# A helical minibinder against a YtkA-like domain-containing protein

The target, a YtkA-like domain-containing protein from Bacillaceae: MKKLIILLFLILTLAGCSNKNETQSKEKIPELIEVSVETVPADLKPNDEIMIQAKITQGKEVVTDADDMKFEIWKEGAPDQEHEKIKGELNKEEGTYFVKKTFNEPGLYYVIAHVTARGMHNMPQVELEVAE

The starting binder, of 94 residues: SELMAKLQEEKKQIELLMRILNAVKENMTQRQRRLLQQQIQNRELYIREFERQLKREERQAQSQQQKQQVQEARQVLEEAKQQLQELQQEFQAA

In silico complex, binder last:
Amino acid sequence: MKKLIILLFLILTLAGCSNKNETQSKEKIPELIEVSVETVPADLKPNDEIMIQAKITQGKEVVTDADDMKFEIWKEGAPDQEHEKIKGELNKEEGTYFVKKTFNEPGLYYVIAHVTARGMHNMPQVELEVAE
Amino acid sequence: SELMAKLQEEKKQIELLMRILNAVKENMTQRQRRLLQQQIQNRELYIREFERQLKREERQAQSQQQKQQVQEARQVLEEAKQQLQELQQEFQAA
């Protein structure tokens, strides 16, 4: 009587645990990549060469094996055909992708980081203000 | 065509986001919600760009093969739009 109950209890707990937690929540669904865009220096002036850089992460992992990484850059009001599209270079030491850029005029600019990595597409847009 | 390949990839991205939403909606963190919202907005931007590109190709199609190709791409784009709308509704409900 008690031995049969203990055996059934062990079987039920093993089956319940295996079914509930391991197959459904774990390995089928990857975490979303996150892409952040920054400049070096943060304060932008005309005619200075700067870096625009994107850091790609997935959870806590820094992603440096992007399938594609392009920066799209334009001044406010520019038509689509005037948008620059520049392939980002990998900086392995920083774990970032970057492009060097010089803005010759003050004003508001936009950057889209077009990222394909880990089977995902992400394209954050940021604004850059180039001071007088 | 290059547009057809991009549209099929976009459908896969929308499907992936739906699977992620379903996996996290019971315990979605504020960070996960923000990232999902951002990704959904990116899909909207891509869909609008693909619509513009497809309209140009529809106007330029001359041969029977070109017309067939744009008709097929239109169907895939409309399917992607429907999938995006479903994703948006599920995200709002989560």
């Amino acid at each position: 009587m008690k031995k049969l109950i203990i055996l059934l209890f062990l079987i039920l707990t093993l089956a319940g645990c295996s079914n509930k937690n391991e197959t459904q929540s774990k390995e089928k669904i990857p975490e979303l990549i996150e892409v952040s865009v920054e400049t070096v220096p943060a304060d932008l002036k005309p005619n200075d060469e700067i870096m625009i850089q994107a850091k790609i992460t997935q959870g806590k992992e820094v992603v440096t094996d992007a399938d594609d990484m392009k920066f799209e850059i334009w001044k406010e009001g520019a038509p689509d055909q005037e948008h620059e599209k520049i392939k980002g270079e990998l900086n392995k030491e920083e774990g970032t992708y970057f492009v060097k850029k010089t803005f010759n005029e003050p004003g508001l600019y936009y950057v889209i980081a077009h990222v394909t990595a880990r089977g995902m597409h992400n394209m954050p847009q940021v604004e850059l203000e180039v001071a007088e | 065509s290059e547009l057809m390949a991009k549209l099929q990839e976009e459908k896969k991205q929308i499907e992936l986001l739906m699977r992620i939403l379903n996996a996290v909606k019971e315990n979605m963190t504020q960070r996960q919600r923000r990232l999902l919202q951002q990704q959904i907005q990116n899909r909207e931007l891509y869909i609008r760009e693909f619509e513009r590109q497809l309209k140009r190709e529809e106007r330029q199609a001359q041969s029977q093969q070109q017309k067939q190709q744009v008709q097929e791409a239109r169907q895939v784009l409309e399917e992607a739009k429907q999938q995006l709308q479903e994703l948006q509704q599920e995200f709002q409900a989560a």

Two binder helices meet two main stretches of the target. One stretch presents the nonpolar Ile29, Pro30 and Leu32, followed by the acidic Glu34. The other runs from Gly119 to Met123 and offers methionines for packing, along with His121, Asn122 and backbone groups for hydrogen bonding.

All structures and outcomes here are computed rather than measured, so each verdict on binding is a prediction from a modelled interface. Every mutant is made from the best design so far, called the baseline, and compared with it.

1. The first mutant changes Gln37 to Glu in the binder's second helix, where the glutamine has no lasting contact with the target. The binder is predicted to perform like the baseline. Glu37 also finds no partner, which probably explains why the added charge matters little. The starting design remains the baseline.

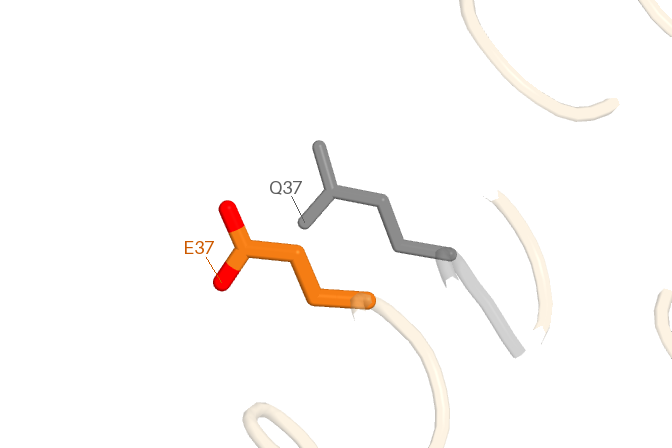
Gln37 to Glu, with no target residue near enough to draw; close-ups show the old side chain in gray, the new one in orange and any target residues in blue. In every panel, a dashed line is a polar contact in that particular model; the description keeps to bonds found in a majority of the models.

2. Leu36 to Ile alters a second-helix side chain that rests against target Leu32. In the modelled complex, this is an affinity-neutral replacement, and it is not kept. Isoleucine, which branches closer to the backbone, only grazes target Leu32. Some loosening of this contact appears tolerable.

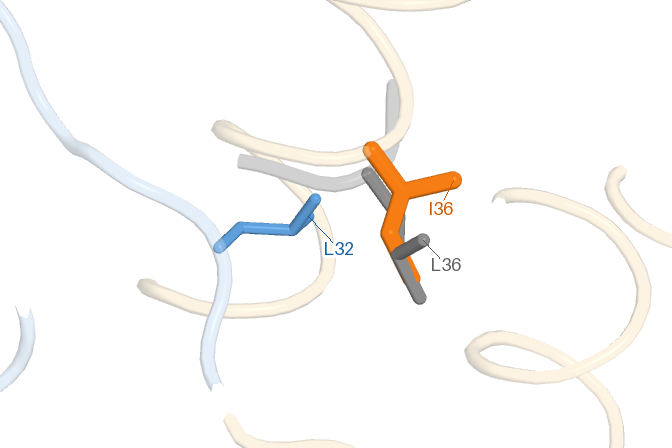
Leu36 to Ile, beside target Leu32.

3. Glu9 to Phe puts an aromatic ring in the first helix, in place of an acid lying against target His121. The predicted effect on binding is neutral. Phe9 touches target Thr116 as well as His121, and binder Tyr46 gains packing and a hydrogen bond with that histidine. The contacts do not explain why these additions bring no benefit, and the baseline stands.

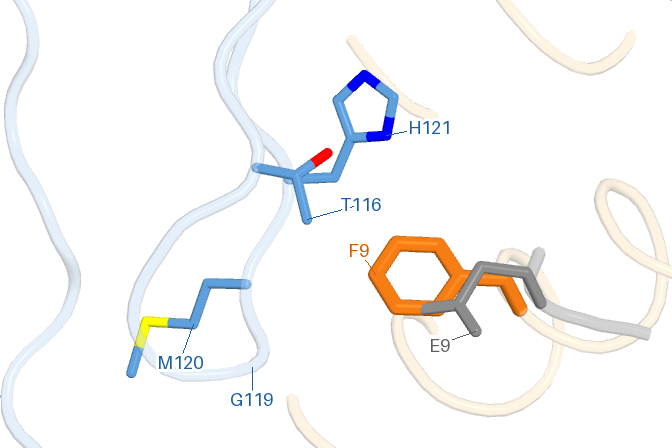
Glu9 to Phe, with target Thr116, Gly119, Met120 and His121.

4. Ile20 to Leu reshapes a first-helix residue that sits against target Ile29 and Leu32. The mutant is predicted to underperform the baseline and is dropped. It cannot be placed reliably on the target, so its contacts are unknown. Since the two side chains are equal in size and similarly nonpolar, the likely inference is that shape matters at this position.

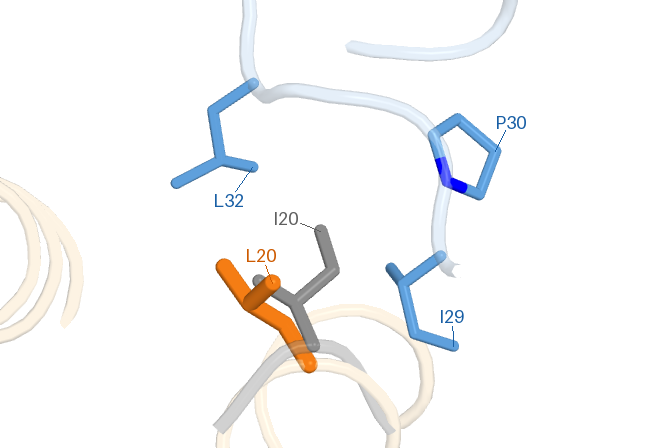
Ile20 to Leu, with target Ile29, Pro30 and Leu32.

5. Three replacements come together in the second helix: Leu36 to Tyr, Gln39 to Leu and Asn42 to Met. In the baseline, Leu36 meets target Leu32, Gln39 meets target Asn122, and Asn42 hydrogen-bonds to that asparagine while touching target Met123. The combination is computed to reduce affinity and is not retained. No dependable bound arrangement emerges. Removing two amides beside a polar target residue may be costly, or the tyrosine may be too bulky, but the effects cannot be separated.

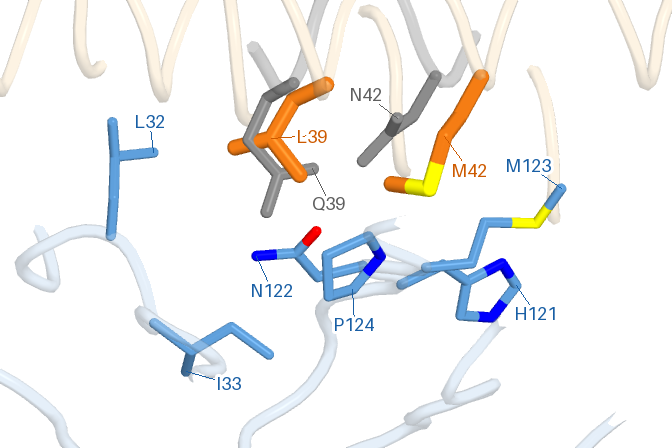
Gln39 to Leu and Asn42 to Met, with target Leu32, Ile33 and His121 through Pro124.

6. This mutant combines Gln13 to Thr in the first helix with Gln38 to Phe and Asn42 to Val in the second. Gln13 hydrogen-bonds to the target backbone at Gly119 and His121 and lies against target Met120 and His121. Gln38 brushes target Asn122 and Pro124, while Asn42 engages target Asn122 and Met123. For predicted binding, the set is strongly detrimental, and it is discarded. The binder's placement becomes uncertain. Threonine is probably too short for the glutamine's hydrogen bonds, and both threonine and valine are relatively poor helix formers, although no single cause is isolated.

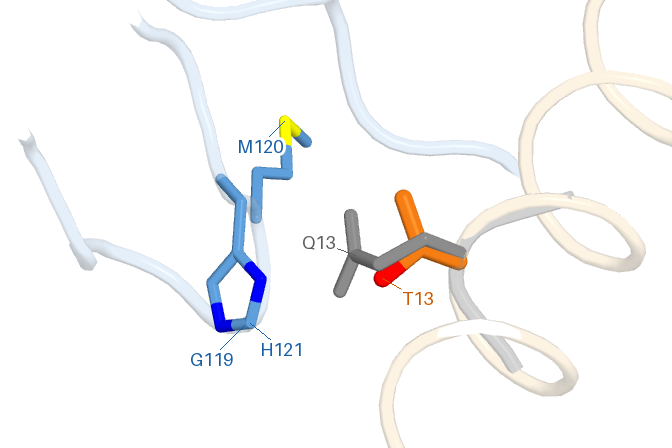
Gln13 to Thr, with the mutant laid onto the earlier design's pose beside target Gly119, Met120 and His121.

7. Gln13 to Asn is joined by Arg19 to Asp and Arg34 to Tyr. In the first helix, Gln13 bonds to the target backbone and Arg19 leans on target Ile29; in the second, binder Arg34 forms a salt bridge with target Glu34. The mutant is predicted to fall far below the baseline, which stays in place. There is no trustworthy model of the new contacts. Asparagine keeps the amide but has one methylene less reach, and tyrosine cannot form the salt bridge, so both stretches of the site may be affected.

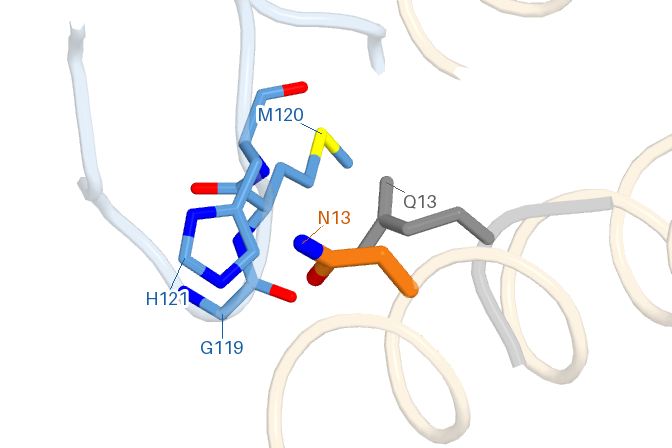
Gln13 to Asn, with target Gly119, Met120 and His121.

8. Tyr46 to Phe removes the hydroxyl from a second-helix ring that contacts target Met123. Modelled affinity is about the same, and the replacement is not adopted. Phe46 still lies against the methionine, suggesting that the tyrosine hydroxyl contributes little in this setting.

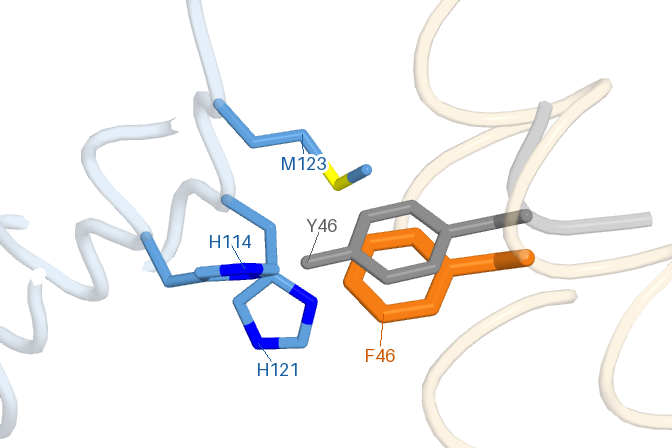
Tyr46 to Phe, with target His114, His121 and Met123.

9. Leu17 to Phe in the first helix accompanies Asn42 to Asp and Lys55 to Gln in the second. Leu17 scarcely reaches target Leu32, Asn42 bonds to target Asn122 and touches Met123, and Lys55 has no consistent partner. For binding to the target, the combination is predicted to be highly beneficial, and all three replacements enter the baseline. Phe17 rests on both Leu32 and Met120 of the target, spanning the two stretches. Asp42 lies against target Asn122 and Met123 and hydrogen-bonds to the latter's backbone. Elsewhere, binder Gln39 gains a hydrogen bond to target Asn122, Tyr46 meets target His121, and Arg19 leaves target Ile29 for a salt bridge with target Glu27. The larger ring plausibly fills a nonpolar gap, and a carboxylate is a good acceptor for a backbone NH, but neither replacement can be credited alone.

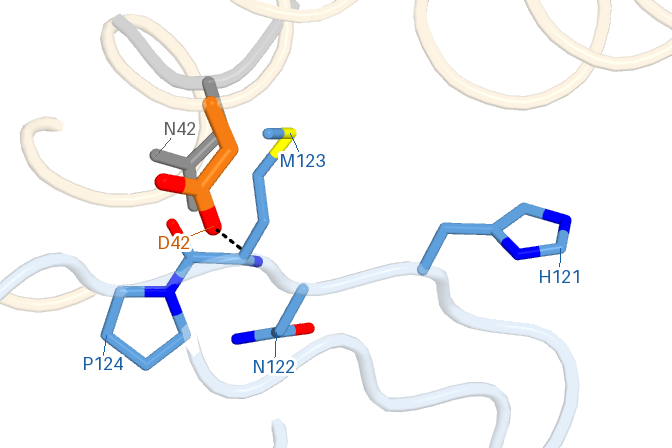
Asn42 to Asp, with target His121, Asn122, Met123 and Pro124.

10. Tyr46 to Glu substitutes a flexible acid for the ring that now touches target His121 and Met123. The binder is predicted to outperform the baseline, and Glu46 is carried forward. It hydrogen-bonds to target His121 while preserving contact with Met123. Binder Gln39 gains a bond to that histidine's backbone and binder Arg43 settles against the histidine, while binder Glu9 loses touch with it. Binder Glu49 trades one acidic neighbour, target Asp80, for another, target Glu72. A carboxylate may suit the histidine better than a hydroxyl does, since the tyrosine's hydrogen bond in mutant 3 comes with no predicted gain.

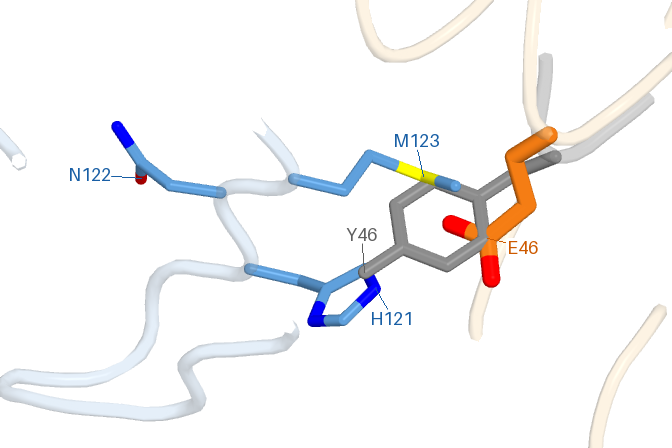
Tyr46 to Glu, with target His121, Asn122 and Met123.

11. The replacements here are Gln13 to Tyr, Ala23 to Phe and Gln39 to Thr. Gln13 bonds to the backbone of target Gly119 and His121, Ala23 in the first helix touches target Ile29, and Gln39 bonds to target Asn122 and the His121 backbone. The computed result is a large loss of affinity, and the mutant is set aside. Tyr13 still lies against target Met120 and His121, and Phe23 against target Ile29, but Thr39 only skims its former partners. The hydrogen bonds of both glutamines are gone, a likely source of the loss, though the bulk of Phe23 may also contribute.

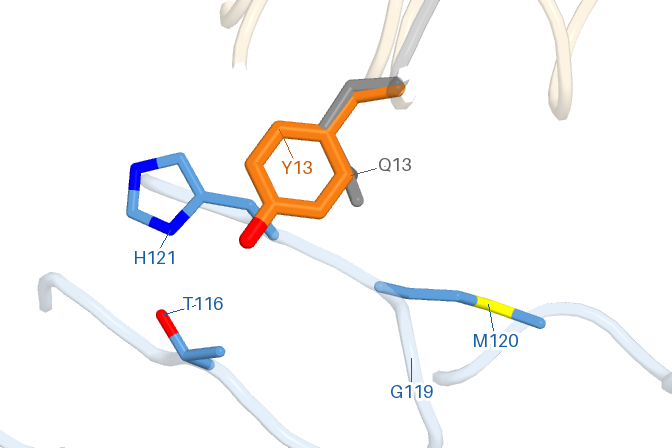
Gln13 to Tyr, with the old binder laid onto the new pose beside target Thr116, Gly119, Met120 and His121.

12. Ile14 to Leu changes a first-helix residue with no persistent target contact. The replacement is expected to be neutral for binding and is not kept. Leu14 likewise stays out of the interface, which may be why an exchange that is costly at binder position 20 is tolerated here.

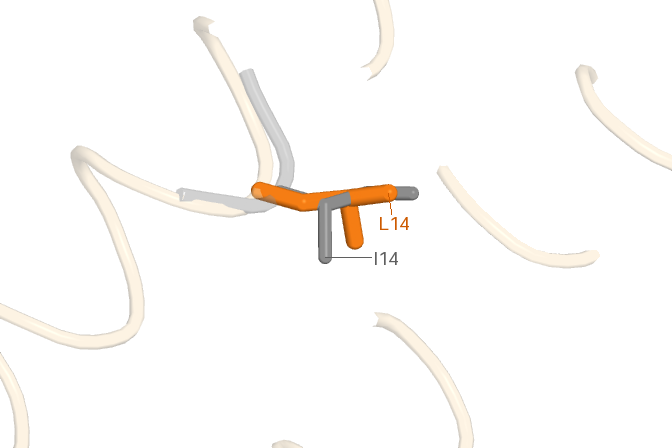
Ile14 to Leu, with no target residue close enough to show.

13. Leu16 to Pro in the first helix comes with Arg34 to Leu and Arg52 to Lys in the second. Leu16 lightly touches target Pro30, Gly119 and Met120, while the arginines form salt bridges with target Glu34 and Asp80, respectively. The binder is predicted to underperform the baseline by a wide margin and is dropped. Its position on the target is unresolved. Proline lacks the backbone NH that a helix needs and may distort the first helix, and leucine cannot pair with an acid, but the share of each replacement is unknown.

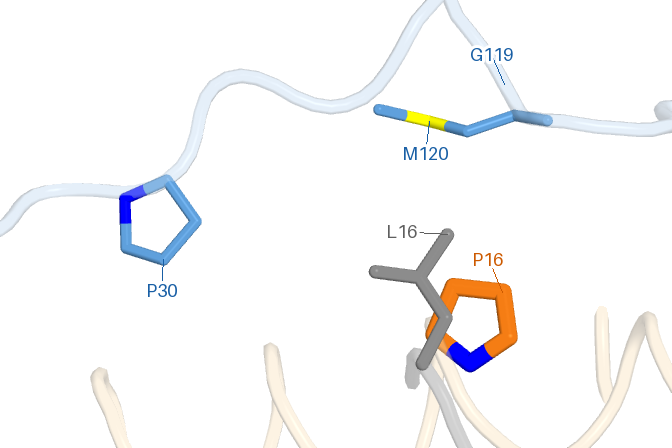
Leu16 to Pro, with target Pro30, Gly119 and Met120.

14. Leu16 to Gly, made alone, removes the side chain that brushes target Pro30, Gly119 and Met120. In the modelled complex, this sharply reduces affinity, so the leucine stays. Gly16 makes no sustained contact with the target. The loss of such light contacts hardly explains so large an effect. Glycine may also loosen the helix that presents binder Gln13, Phe17 and Ile20, an interpretation that fits the proline mutant too.

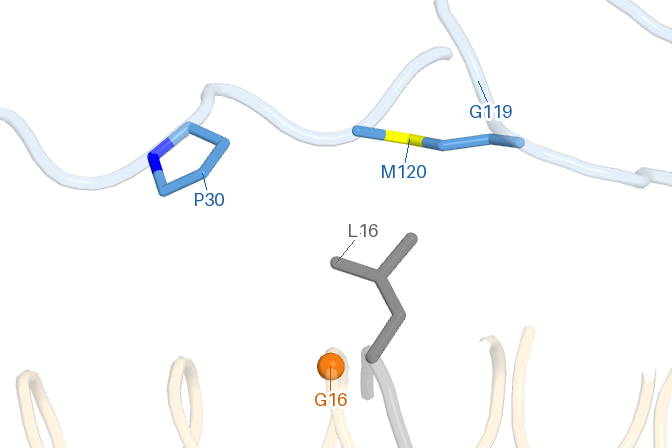
Leu16 to Gly, with target Pro30, Gly119 and Met120.

15. This mutant carries Phe17 to Ile, Leu35 to Glu and Arg52 to Glu. Phe17 spans target Leu32 and Met120, Leu35 in the second helix rests on target Leu32 and Glu34, and Arg52 pairs with target Asp80. The set is predicted to be severely detrimental to binding and is not retained. Ile17 loses hold of the target. Glu35 still touches target Leu32 but brings negative charge near target Glu34, as Glu52 does near target Asp80. Lost packing and charge repulsion probably act together.

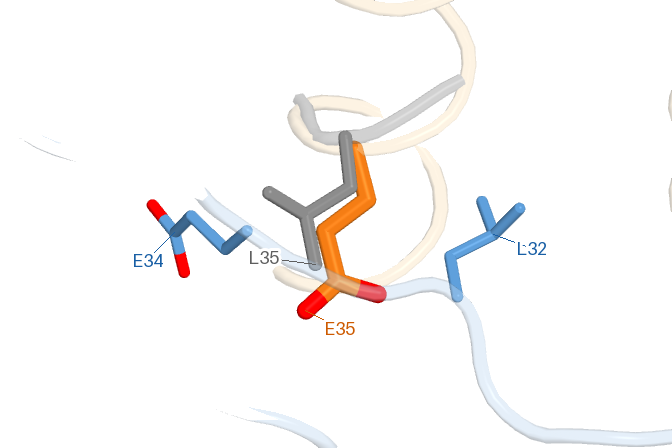
Leu35 to Glu, with the old binder laid onto the new pose beside target Leu32 and Glu34.

16. Arg48 to Gln removes a positive charge from a second-helix position that has no regular partner on the target. Predicted performance matches the baseline, which is unchanged. Gln48 does not engage the target either, suggesting that this charge plays little part in recognition.

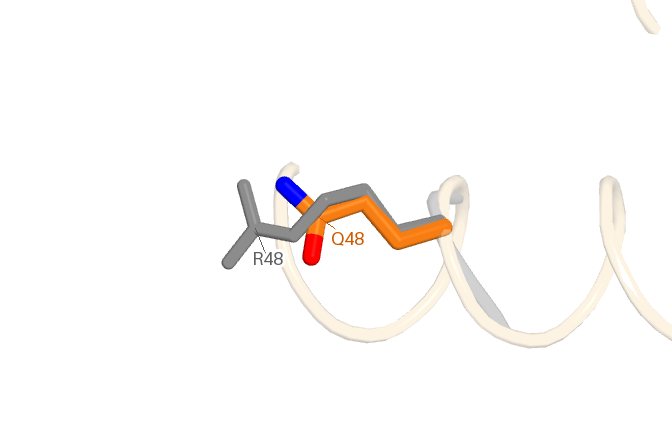
Arg48 to Gln, with no target residue within drawing range.

17. Ile20 to Trp is combined with Arg34 to Asp and Arg56 to Lys. Ile20 now sits against target Pro30 and Leu32, and the two second-helix arginines pair with target Glu34 and Asp80, respectively. The mutant is computed to have lower affinity and is discarded. Trp20 contacts target Ile29 and Leu32, whereas neither Asp34 nor Lys56 holds a target partner, even though lysine keeps the positive charge. The altered fit against the loop, the missing salt bridges, or both could be responsible.

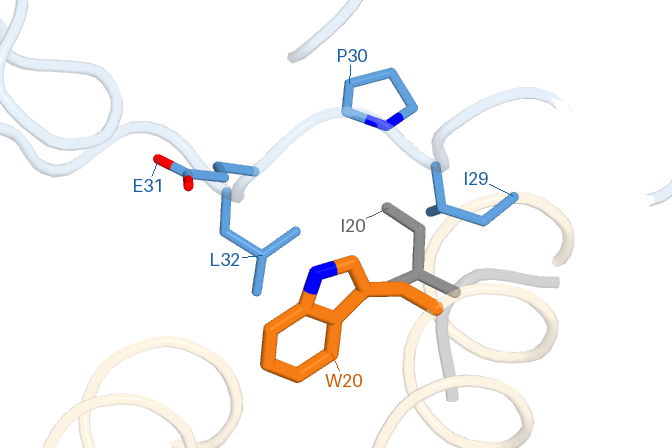
Ile20 to Trp, with target Ile29, Pro30, Glu31 and Leu32.

18. Leu16 to Glu, Ala23 to Leu and Glu46 to Met are made together. Leu16 grazes target Pro30, Gly119 and Met120, Ala23 touches target Ile29, and Glu46 bonds to target His121 while resting on Met123. The expected effect on binding is strongly detrimental, and the baseline stands. Glu16 has no stable contact, and Leu23 meets target Glu27, leaving Ile29 to binder Val24. Met46 keeps the packing on target Met123 but loses the hydrogen bond, and binder Gln39 and Arg43 each lose a contact with target His121. Erosion of this network is one plausible cause, and removal of Leu16 is another.

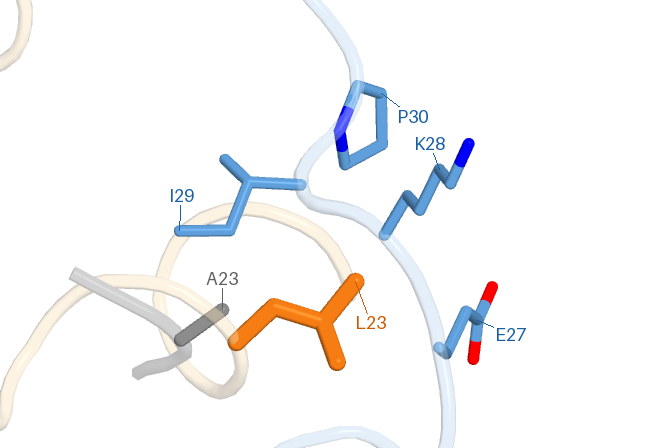
Ala23 to Leu, with target Glu27, Lys28, Ile29 and Pro30.

19. Gln37 to Glu is made on the current baseline, where the glutamine still has no lasting target contact. The binder is predicted to perform like the baseline, and the replacement is not kept. Glu37 remains unpaired. The salt bridge between binder Arg56 and target Asp80 disappears without evident cost, which suggests that it contributes little.

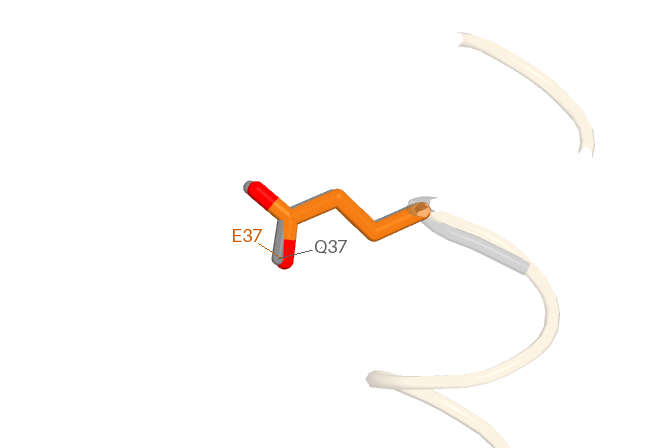
Gln37 to Glu, with the old binder laid onto the new pose and no target residue near enough to draw.

The best design overall is mutant 10, which carries Leu17 to Phe, Asn42 to Asp, Tyr46 to Glu and Lys55 to Gln. It is predicted to bind far better than the starting binder, and its interface is modelled with confidence.

Its sequence: SELMAKLQEEKKQIELFMRILNAVKENMTQRQRRLLQQQIQDRELEIREFERQLQREERQAQSQQQKQQVQEARQVLEEAKQQLQELQQEFQAA

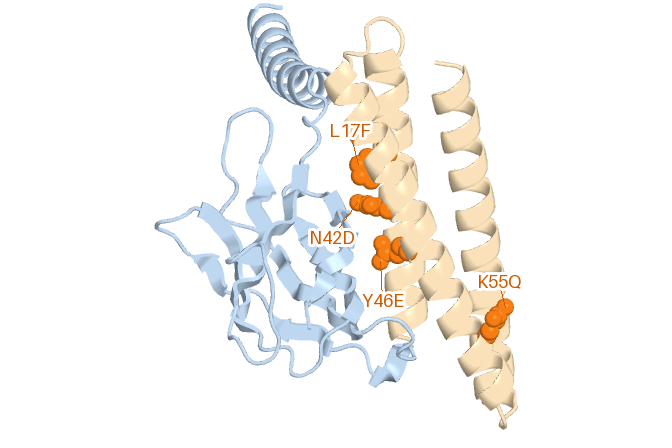
The whole final complex, with the target in pale blue, the binder in pale orange and the side chains that differ from the start as orange spheres.

Against this target, the predictions favor nonpolar cover for Ile29, Pro30, Leu32 and Met120. The binder supplies it through Phe17, Ile20, Ala23, Leu35 and Leu36. An aromatic ring at binder position 17 reaches both stretches of the site, although its benefit is seen only in combination. Position 20 prefers isoleucine to leucine, while position 36 accepts either. Leu16 is worth keeping despite its slight contacts.

Along target Gly119 to Met123, the predictions favor polar side chains of the proper reach. Binder Gln13, Gln39, Asp42 and Arg43 all hydrogen-bond to the target backbone, and Glu46, the one improvement isolated by a single replacement, bonds to target His121. Binder Arg31 and Arg34 complement target Glu34, and Arg52 complements target Asp80, where the additional bridge from Arg56 seems dispensable.

The predictions disfavor glycine at binder position 16. On the less direct evidence of combined replacements, they also disfavor proline there, loss of the hydrogen-bonding groups at positions 13, 39 and 42, and acids facing target Glu34 or Asp80. The single replacements tried away from the interface, at binder positions 14, 37 and 48, leave predicted binding about where it is.